The target was a B9 protein family domain-containing protein from Hexamita inflata.

Target sequence: MNLYLTGQLHSVHNINIDNIKIKQQLKLPEGWVLKSGTEQVESQYCQTQDSNEGYILQIPYEYELETGTIKEWPTFTIQLYQKAKKEDILLAQCSYFIPYGDGKSVSKQHLNNDKGYSYGFVNVDNWVFKNNFDQLVEYVKRSDSKQIQKQEDKKEASESK

Starting minibinder: SNFEGMNDAERVREVIRRLERVAREPEPNDYDVRALYVQVMEVAFPFPEGKILLVLRREFRRAKSNGEKRRILREMVRRLRDLYRRLQ

Co-folded model of the target and the binder:
Amino acid sequence: MNLYLTGQLHSVHNINIDNIKIKQQLKLPEGWVLKSGTEQVESQYCQTQDSNEGYILQIPYEYELETGTIKEWPTFTIQLYQKAKKEDILLAQCSYFIPYGDGKSVSKQHLNNDKGYSYGFVNVDNWVFKNNFDQLVEYVKRSDSKQIQKQEDKKEASESK
Amino acid sequence: SNFEGMNDAERVREVIRRLERVAREPEPNDYDVRALYVQVMEVAFPFPEGKILLVLRREFRRAKSNGEKRRILREMVRRLRDLYRRLQ
């Protein structure tokens, strides 16, 4: 089975600090192969003066995955960091399963700090297509061939007159 | 969202405008096209063209030249124009 996923880290909310960065990592169980995409995506450092309205990120990502099994399912891990001198400080995180069903999934992912308390949430958009890409490519080629065939049919009709 | 107050046809037309601008660049930026492709999915996902655009995006990522990248972007525009005409 092939799975194509496109999506974005849309926004992060309910945090009261500046100089943050969001990272998302794809975690693949055994039997899953990353055919295309970057296993980790991240925002730039985000600055705000004083806001409960959140940070609008719109960080895009794409994955092409292949698997021979559906018994174990991939996850995203989302991590909130604060900028620091030596290493960035992990403030909160979550993990969630990538959407199973075909189609659009819009979700709110609550982050938890190291004490287990909720600290912020991330709005995430995902579009999943679990179709064979070779069949999709053939469908697109047939669409182009229909255009060519219509042109040839018009030419033949003209010549027969 | 990016298309507040727009109907389906207006959303598609706006994405066409944005894609045409990127398609004129001599070296299309992969990050910019990926970000714009999220908008393409947002407007085209409800329609059959969504799957065609998905295939074209995959071809774009595999393209070996800027000429091929621009050709694929123009094909995306053509498919979105077909959708736009159906929504009129």

Every structure and outcome here was predicted by computation, and none was measured in an experiment.

Round 1 made G50A in the binder's third helix, where the glycine had no lasting contact with the target. The result was a predicted gain, and this design became the reference, the best so far and the basis for further mutations. A50 packed against target F129, although the salt bridge from binder R62 to target E64 disappeared. The added methyl probably filled a small hydrophobic gap, and alanine also suits a helix better than glycine.

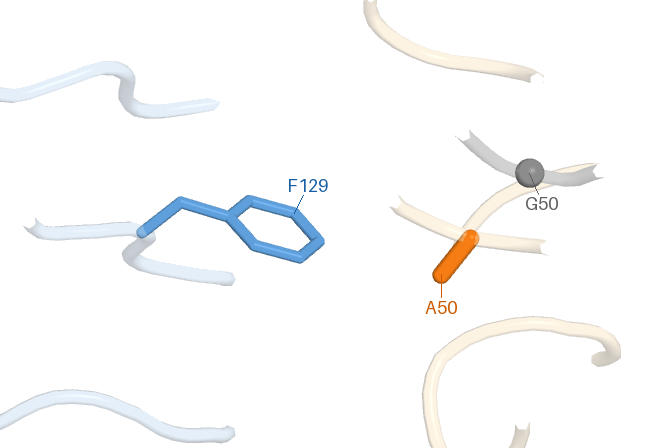
G50A beside target F129, with the old residue in gray, the new one in orange and the target in blue. In every panel, a dashed line is a polar contact in that particular model; the description keeps to bonds found in a majority of the models.

Round 2 tried E42R in the second helix, replacing a glutamate that lay against target W127. A predicted loss followed. Arginine still touched W127, and binder V38 and Q39 gained contacts with target G7 and Q8, respectively. These contacts did not explain the loss, though the reversed charge may have mattered.

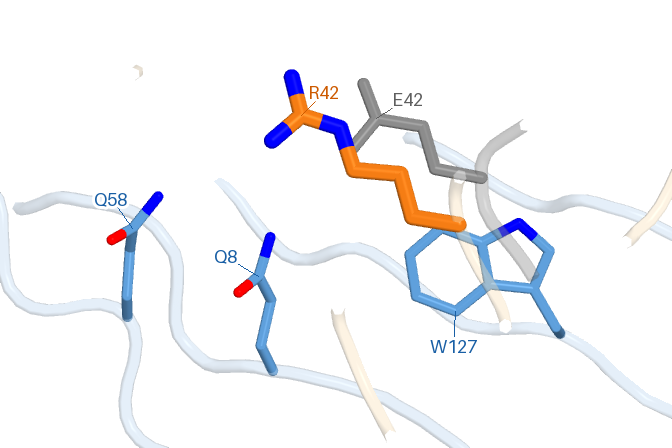
E42R with target Q8, Q58 and W127.

Round 3 combined V38Y and R79Q. V38, in the second helix, had nestled among target Q8, P60 and W127, while R79, in the fourth, only grazed target S143. The pair gave a large predicted loss, with no reliable binding arrangement. Tyrosine may have been too bulky for the valine's site, but the two effects could not be separated.

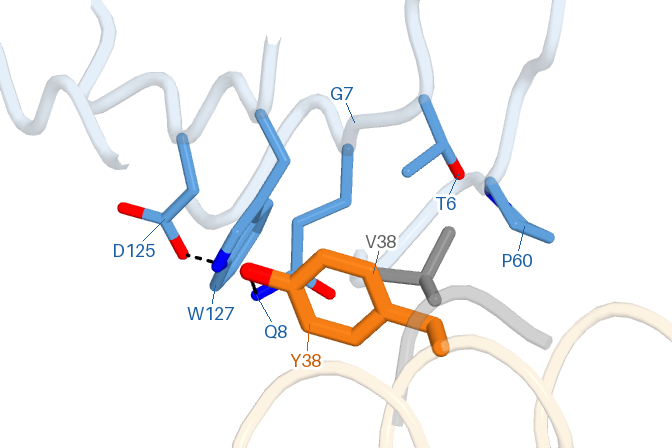
V38Y with target T6, G7, Q8, P60, D125 and W127.

Round 4 paired I52V and L54I in the third helix. I52 had brushed target L136 and V140, and L54 had rested on target Y4, F129 and F133. The prediction was essentially unchanged, so the reference stayed. V52 met V140 and I54 kept the same aromatic partners, suggesting that these similar hydrophobic residues could do much the same work.

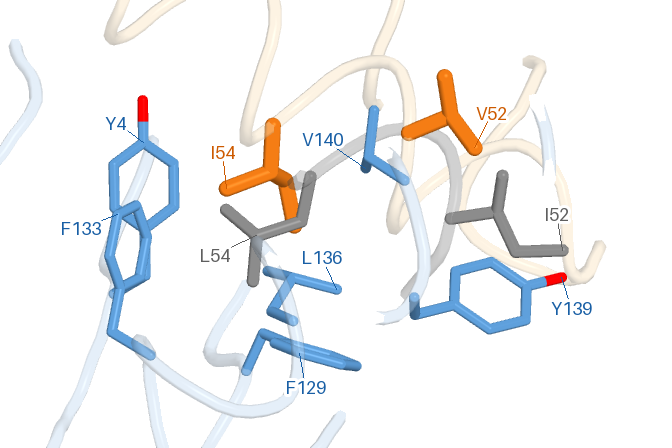
L54I and I52V with target Y4, F129, F133, L136, Y139 and V140.

In round 5, Y37T replaced a second-helix tyrosine that leaned on target T6. The predicted loss was large, and the binder could not be placed with confidence. Threonine kept a hydroxyl but probably lacked the reach and broad surface that the ring offered the target's strand.

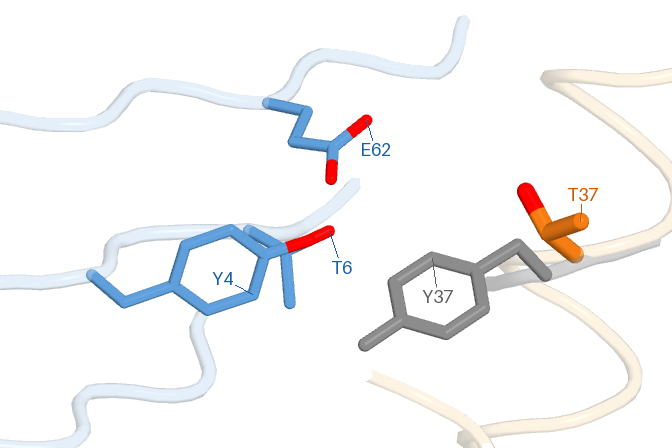
Y37T with target Y4, T6 and E62.

Round 6 introduced M41Y, one turn further along, where methionine touched target T6, W127 and F129. This brought a predicted loss. Y41 retained T6 and W127, but both it and binder F45 lost contact with F129. A flexible methionine apparently fitted among these residues better than a rigid ring.

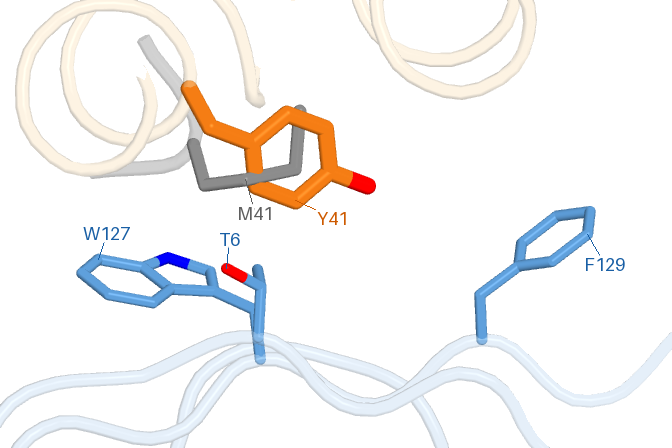
M41Y with target T6, W127 and F129.

Round 7 made V38I, adding one carbon to the valine that sat against target Q8, P60 and W127. A large predicted loss resulted, leaving the binder's position uncertain. Since isoleucine is also hydrophobic and branched, the site seemed to demand a close match in size and shape.

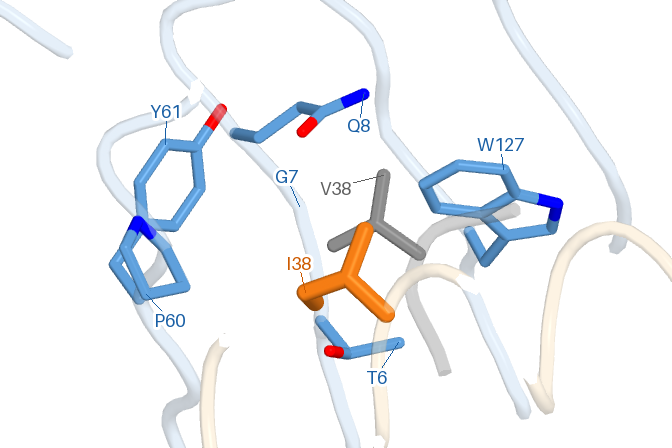
V38I with target T6, G7, Q8, P60, Y61 and W127.

Round 8 tested I52T at the isoleucine that skimmed target L136 and V140. There was no appreciable predicted change, and the mutation was not kept. T52 touched V140, and elsewhere binder N2 formed a hydrogen bond to target Q58. Tolerance of a smaller, polar residue suggested that this position contributed little.

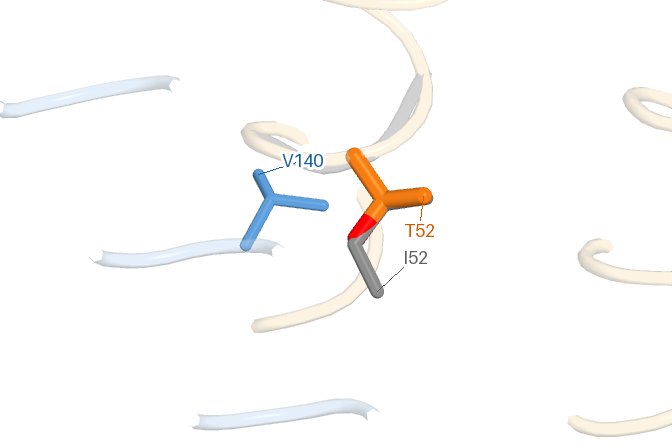
I52T near target V140, with the old binder laid onto the new pose.

Round 9 joined R34P and F45H in the second helix. R34 had contacted target P60, and F45 had covered target G103, W127 and F129. Together they caused a large predicted loss, and no dependable complex emerged. Either could have been responsible, since proline disrupts helical hydrogen bonding and histidine is more polar than phenylalanine.

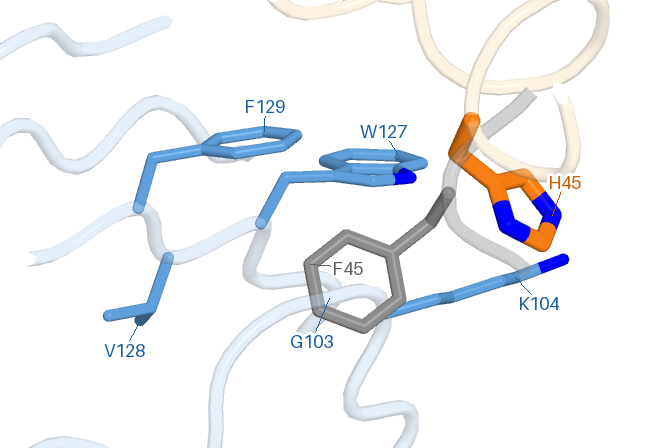
F45H with target G103, K104, W127, V128 and F129.

Round 10 changed only that phenylalanine, with F45N removing the ring that lay over target G103, W127 and F129. The outcome was a large predicted loss, without a trustworthy placement of the binder. This aromatic patch probably needed a broad nonpolar partner, which a small amide could not supply.

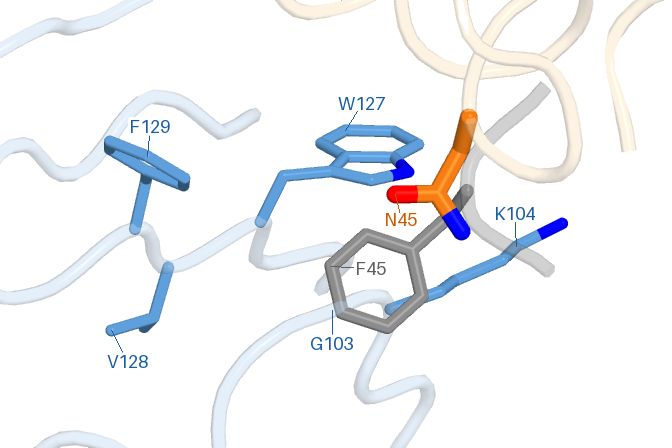
F45N with target G103, K104, W127, V128 and F129.

Round 11 tried V38S at the valine between target Q8, P60 and W127. It produced a large predicted loss and left the docking unresolved. Serine presumably underfilled the site and put a hydroxyl against largely nonpolar surroundings.

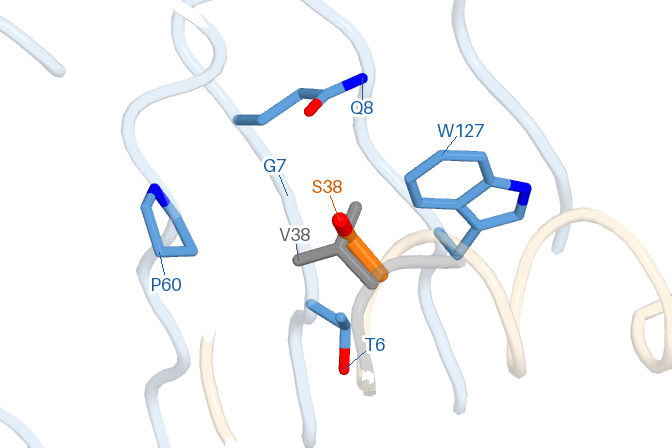
V38S with target T6, G7, Q8, P60 and W127, the variant laid onto the earlier design's pose.

In round 12, R58K altered a third-helix arginine that formed a salt bridge with target E64. The predicted loss was large, and the model found no convincing way to seat the binder. Positive charge alone seemed insufficient, perhaps because lysine lacks arginine's reach and its ability to make paired hydrogen bonds with a carboxylate.

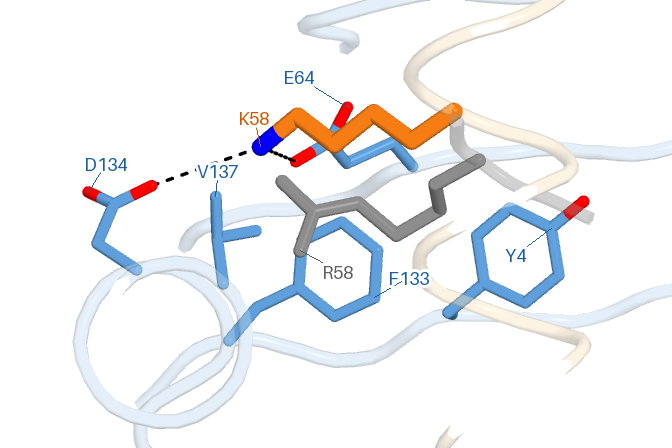
R58K with target Y4, E64, F133, D134 and V137.

Round 13 made A35R, lengthening a second-helix residue that touched target P60. With a predicted gain, this became the new reference. R35 kept the P60 contact and hydrogen-bonded to both the side chain and backbone of target Q58. Binder N2, Y37 and F45 also picked up target Q58, E62 and K104, respectively, while binder R61 lost its packing against E62. Arginine likely helped by reaching polar groups that alanine could not.

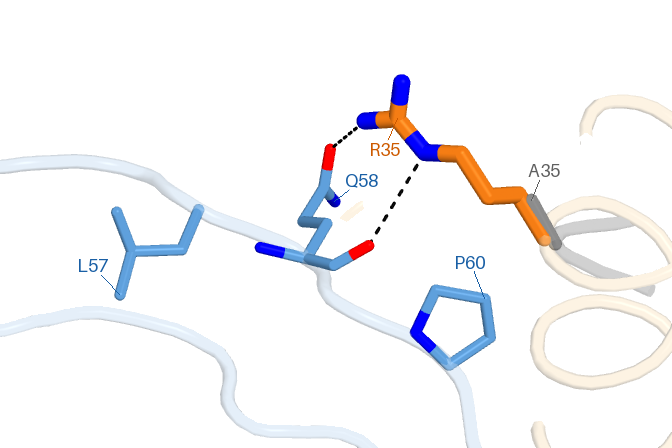
A35R with target L57, Q58 and P60.

Round 14 combined E42P and I52L, at residues resting on target W127 and V140, respectively. A large predicted loss ensued. P42 still touched W127 and L52 reached target V140 and D144, but the binder shifted. Although some contacts formed, binder R34 and R35 lost their hydrogen bonds to the target backbone. Proline may have distorted the second helix, but neither mutation was tested alone.

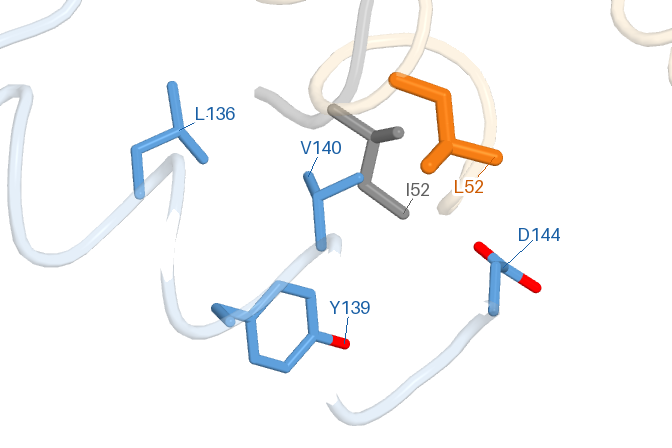
I52L with target L136, Y139, V140 and D144.

Round 15 applied E42R to the current reference, again replacing the glutamate beside target W127. This time the predicted loss was large. R42 stayed on W127 and binder Q39 bonded to target Q8, but binder N2, R34 and Y37 lost interactions with target Q58, P60 and E62, respectively. Arginine may have unsettled the helix's fit, though the contacts gave no clear cause.

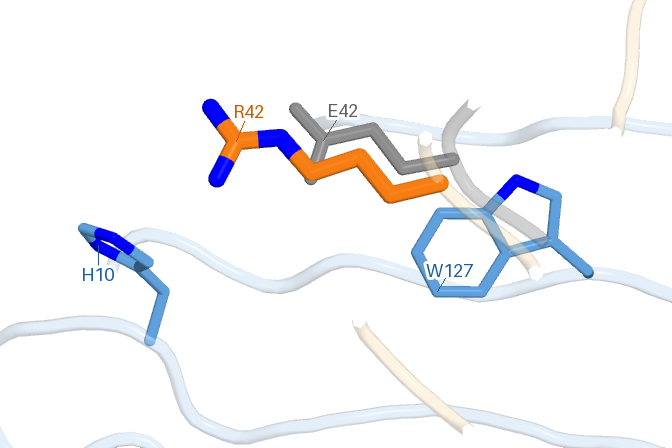
E42R with target H10 and W127.

Round 16 paired R34K and Q39A in the second helix. R34 had packed against target P60 and hydrogen-bonded to its backbone, while Q39 had no persistent partner. The pair delivered a predicted gain and became the reference. K34 gave up that bond but lay along target P60, Y61 and E62. A39 made no stable contact, and binder R61 lost its bond to target S36. Lysine may have fitted the strand better, or alanine may have steadied the helix, so neither could be credited alone.

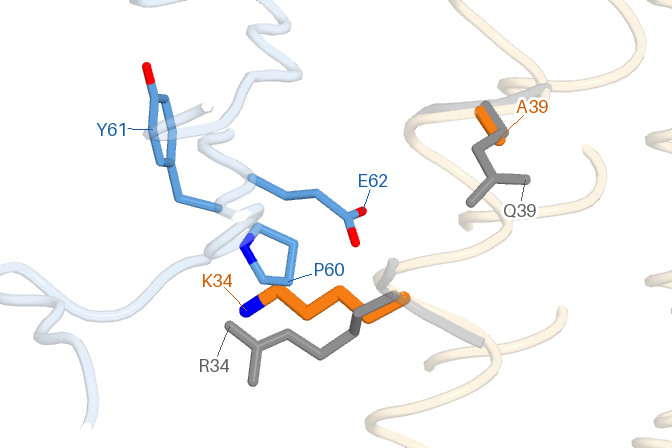
R34K and Q39A with target P60, Y61 and E62.

Round 17 brought together V38A and P48D. V38 had contacted target Q8, P60 and W127, whereas P48, in the third helix, had no regular partner. The design suffered a large predicted loss. A38 retained only Q8, and D48 made glancing contact with target Y139. New hydrogen bonds from binder R35 and R61 did not compensate. Lost packing at position 38 was a plausible cause, although P48D might have contributed.

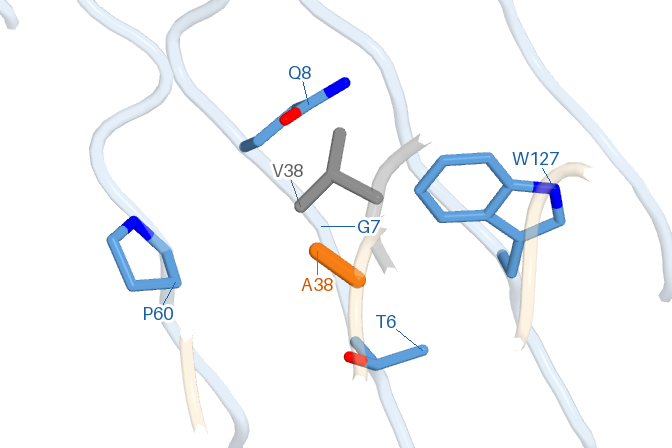
V38A with target T6, G7, Q8, P60 and W127.

Round 18 made V38A alone, trimming the side chain that met target Q8, P60 and W127. Here too there was a large predicted loss, now with no credible bound arrangement. The alanine was thus enough to cause a loss without P48D, probably because it left the site underfilled.

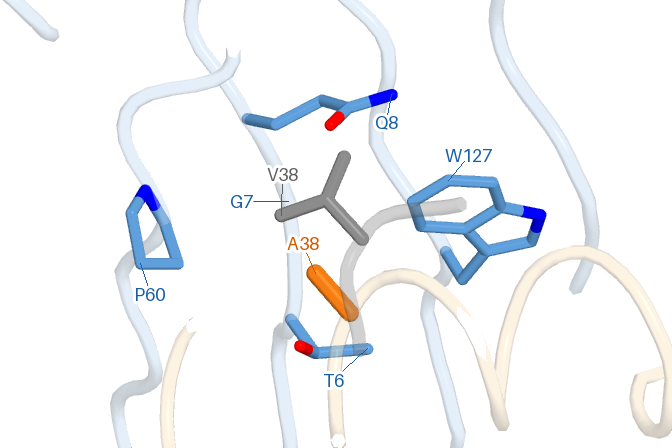
V38A as a single mutation, with target T6, G7, Q8, P60 and W127.

The best design came from round 16 and carried R34K, A35R, Q39A and G50A. It showed a large predicted gain over the start, with a confidently modelled interface.

Final minibinder: SNFEGMNDAERVREVIRRLERVAREPEPNDYDVKRLYVAVMEVAFPFPEAKILLVLRREFRRAKSNGEKRRILREMVRRLRDLYRRLQ

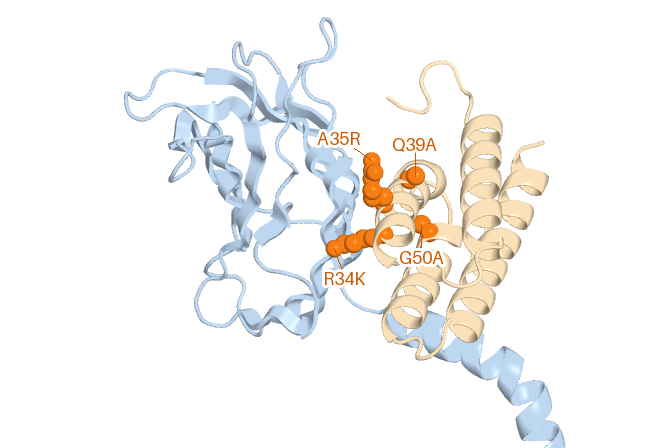
The whole final complex, with the target in pale blue, the binder in pale orange and side chains that differ from the start as orange spheres.

The predictions favored a binder whose second and third helices fitted closely against the target's strands. At the center, they favored valine at binder position 38 against target Q8, P60 and W127, with larger and smaller replacements both faring poorly. Around it, they preferred binder Y37 over target T6, a flexible M41 and an aromatic F45 against target W127 and F129, and a small A50 and hydrophobic residue 54 beside target F129.

Among the polar contacts, they favored binder R35 reaching target Q58 and binder R58 pairing with target E64, while binder R57 and R61 kept salt bridges to the acidic patch of target E62 and E64. Binder K34 was favored together with A39, and position 52 appeared tolerant. The changes to avoid, by these predictions, were resizing binder residue 38, shrinking the rings at 37 or 45, and placing tyrosine at 41, arginine at 42 or lysine at 58. Proline in the second helix was also suspect, although it was only tried alongside other mutations.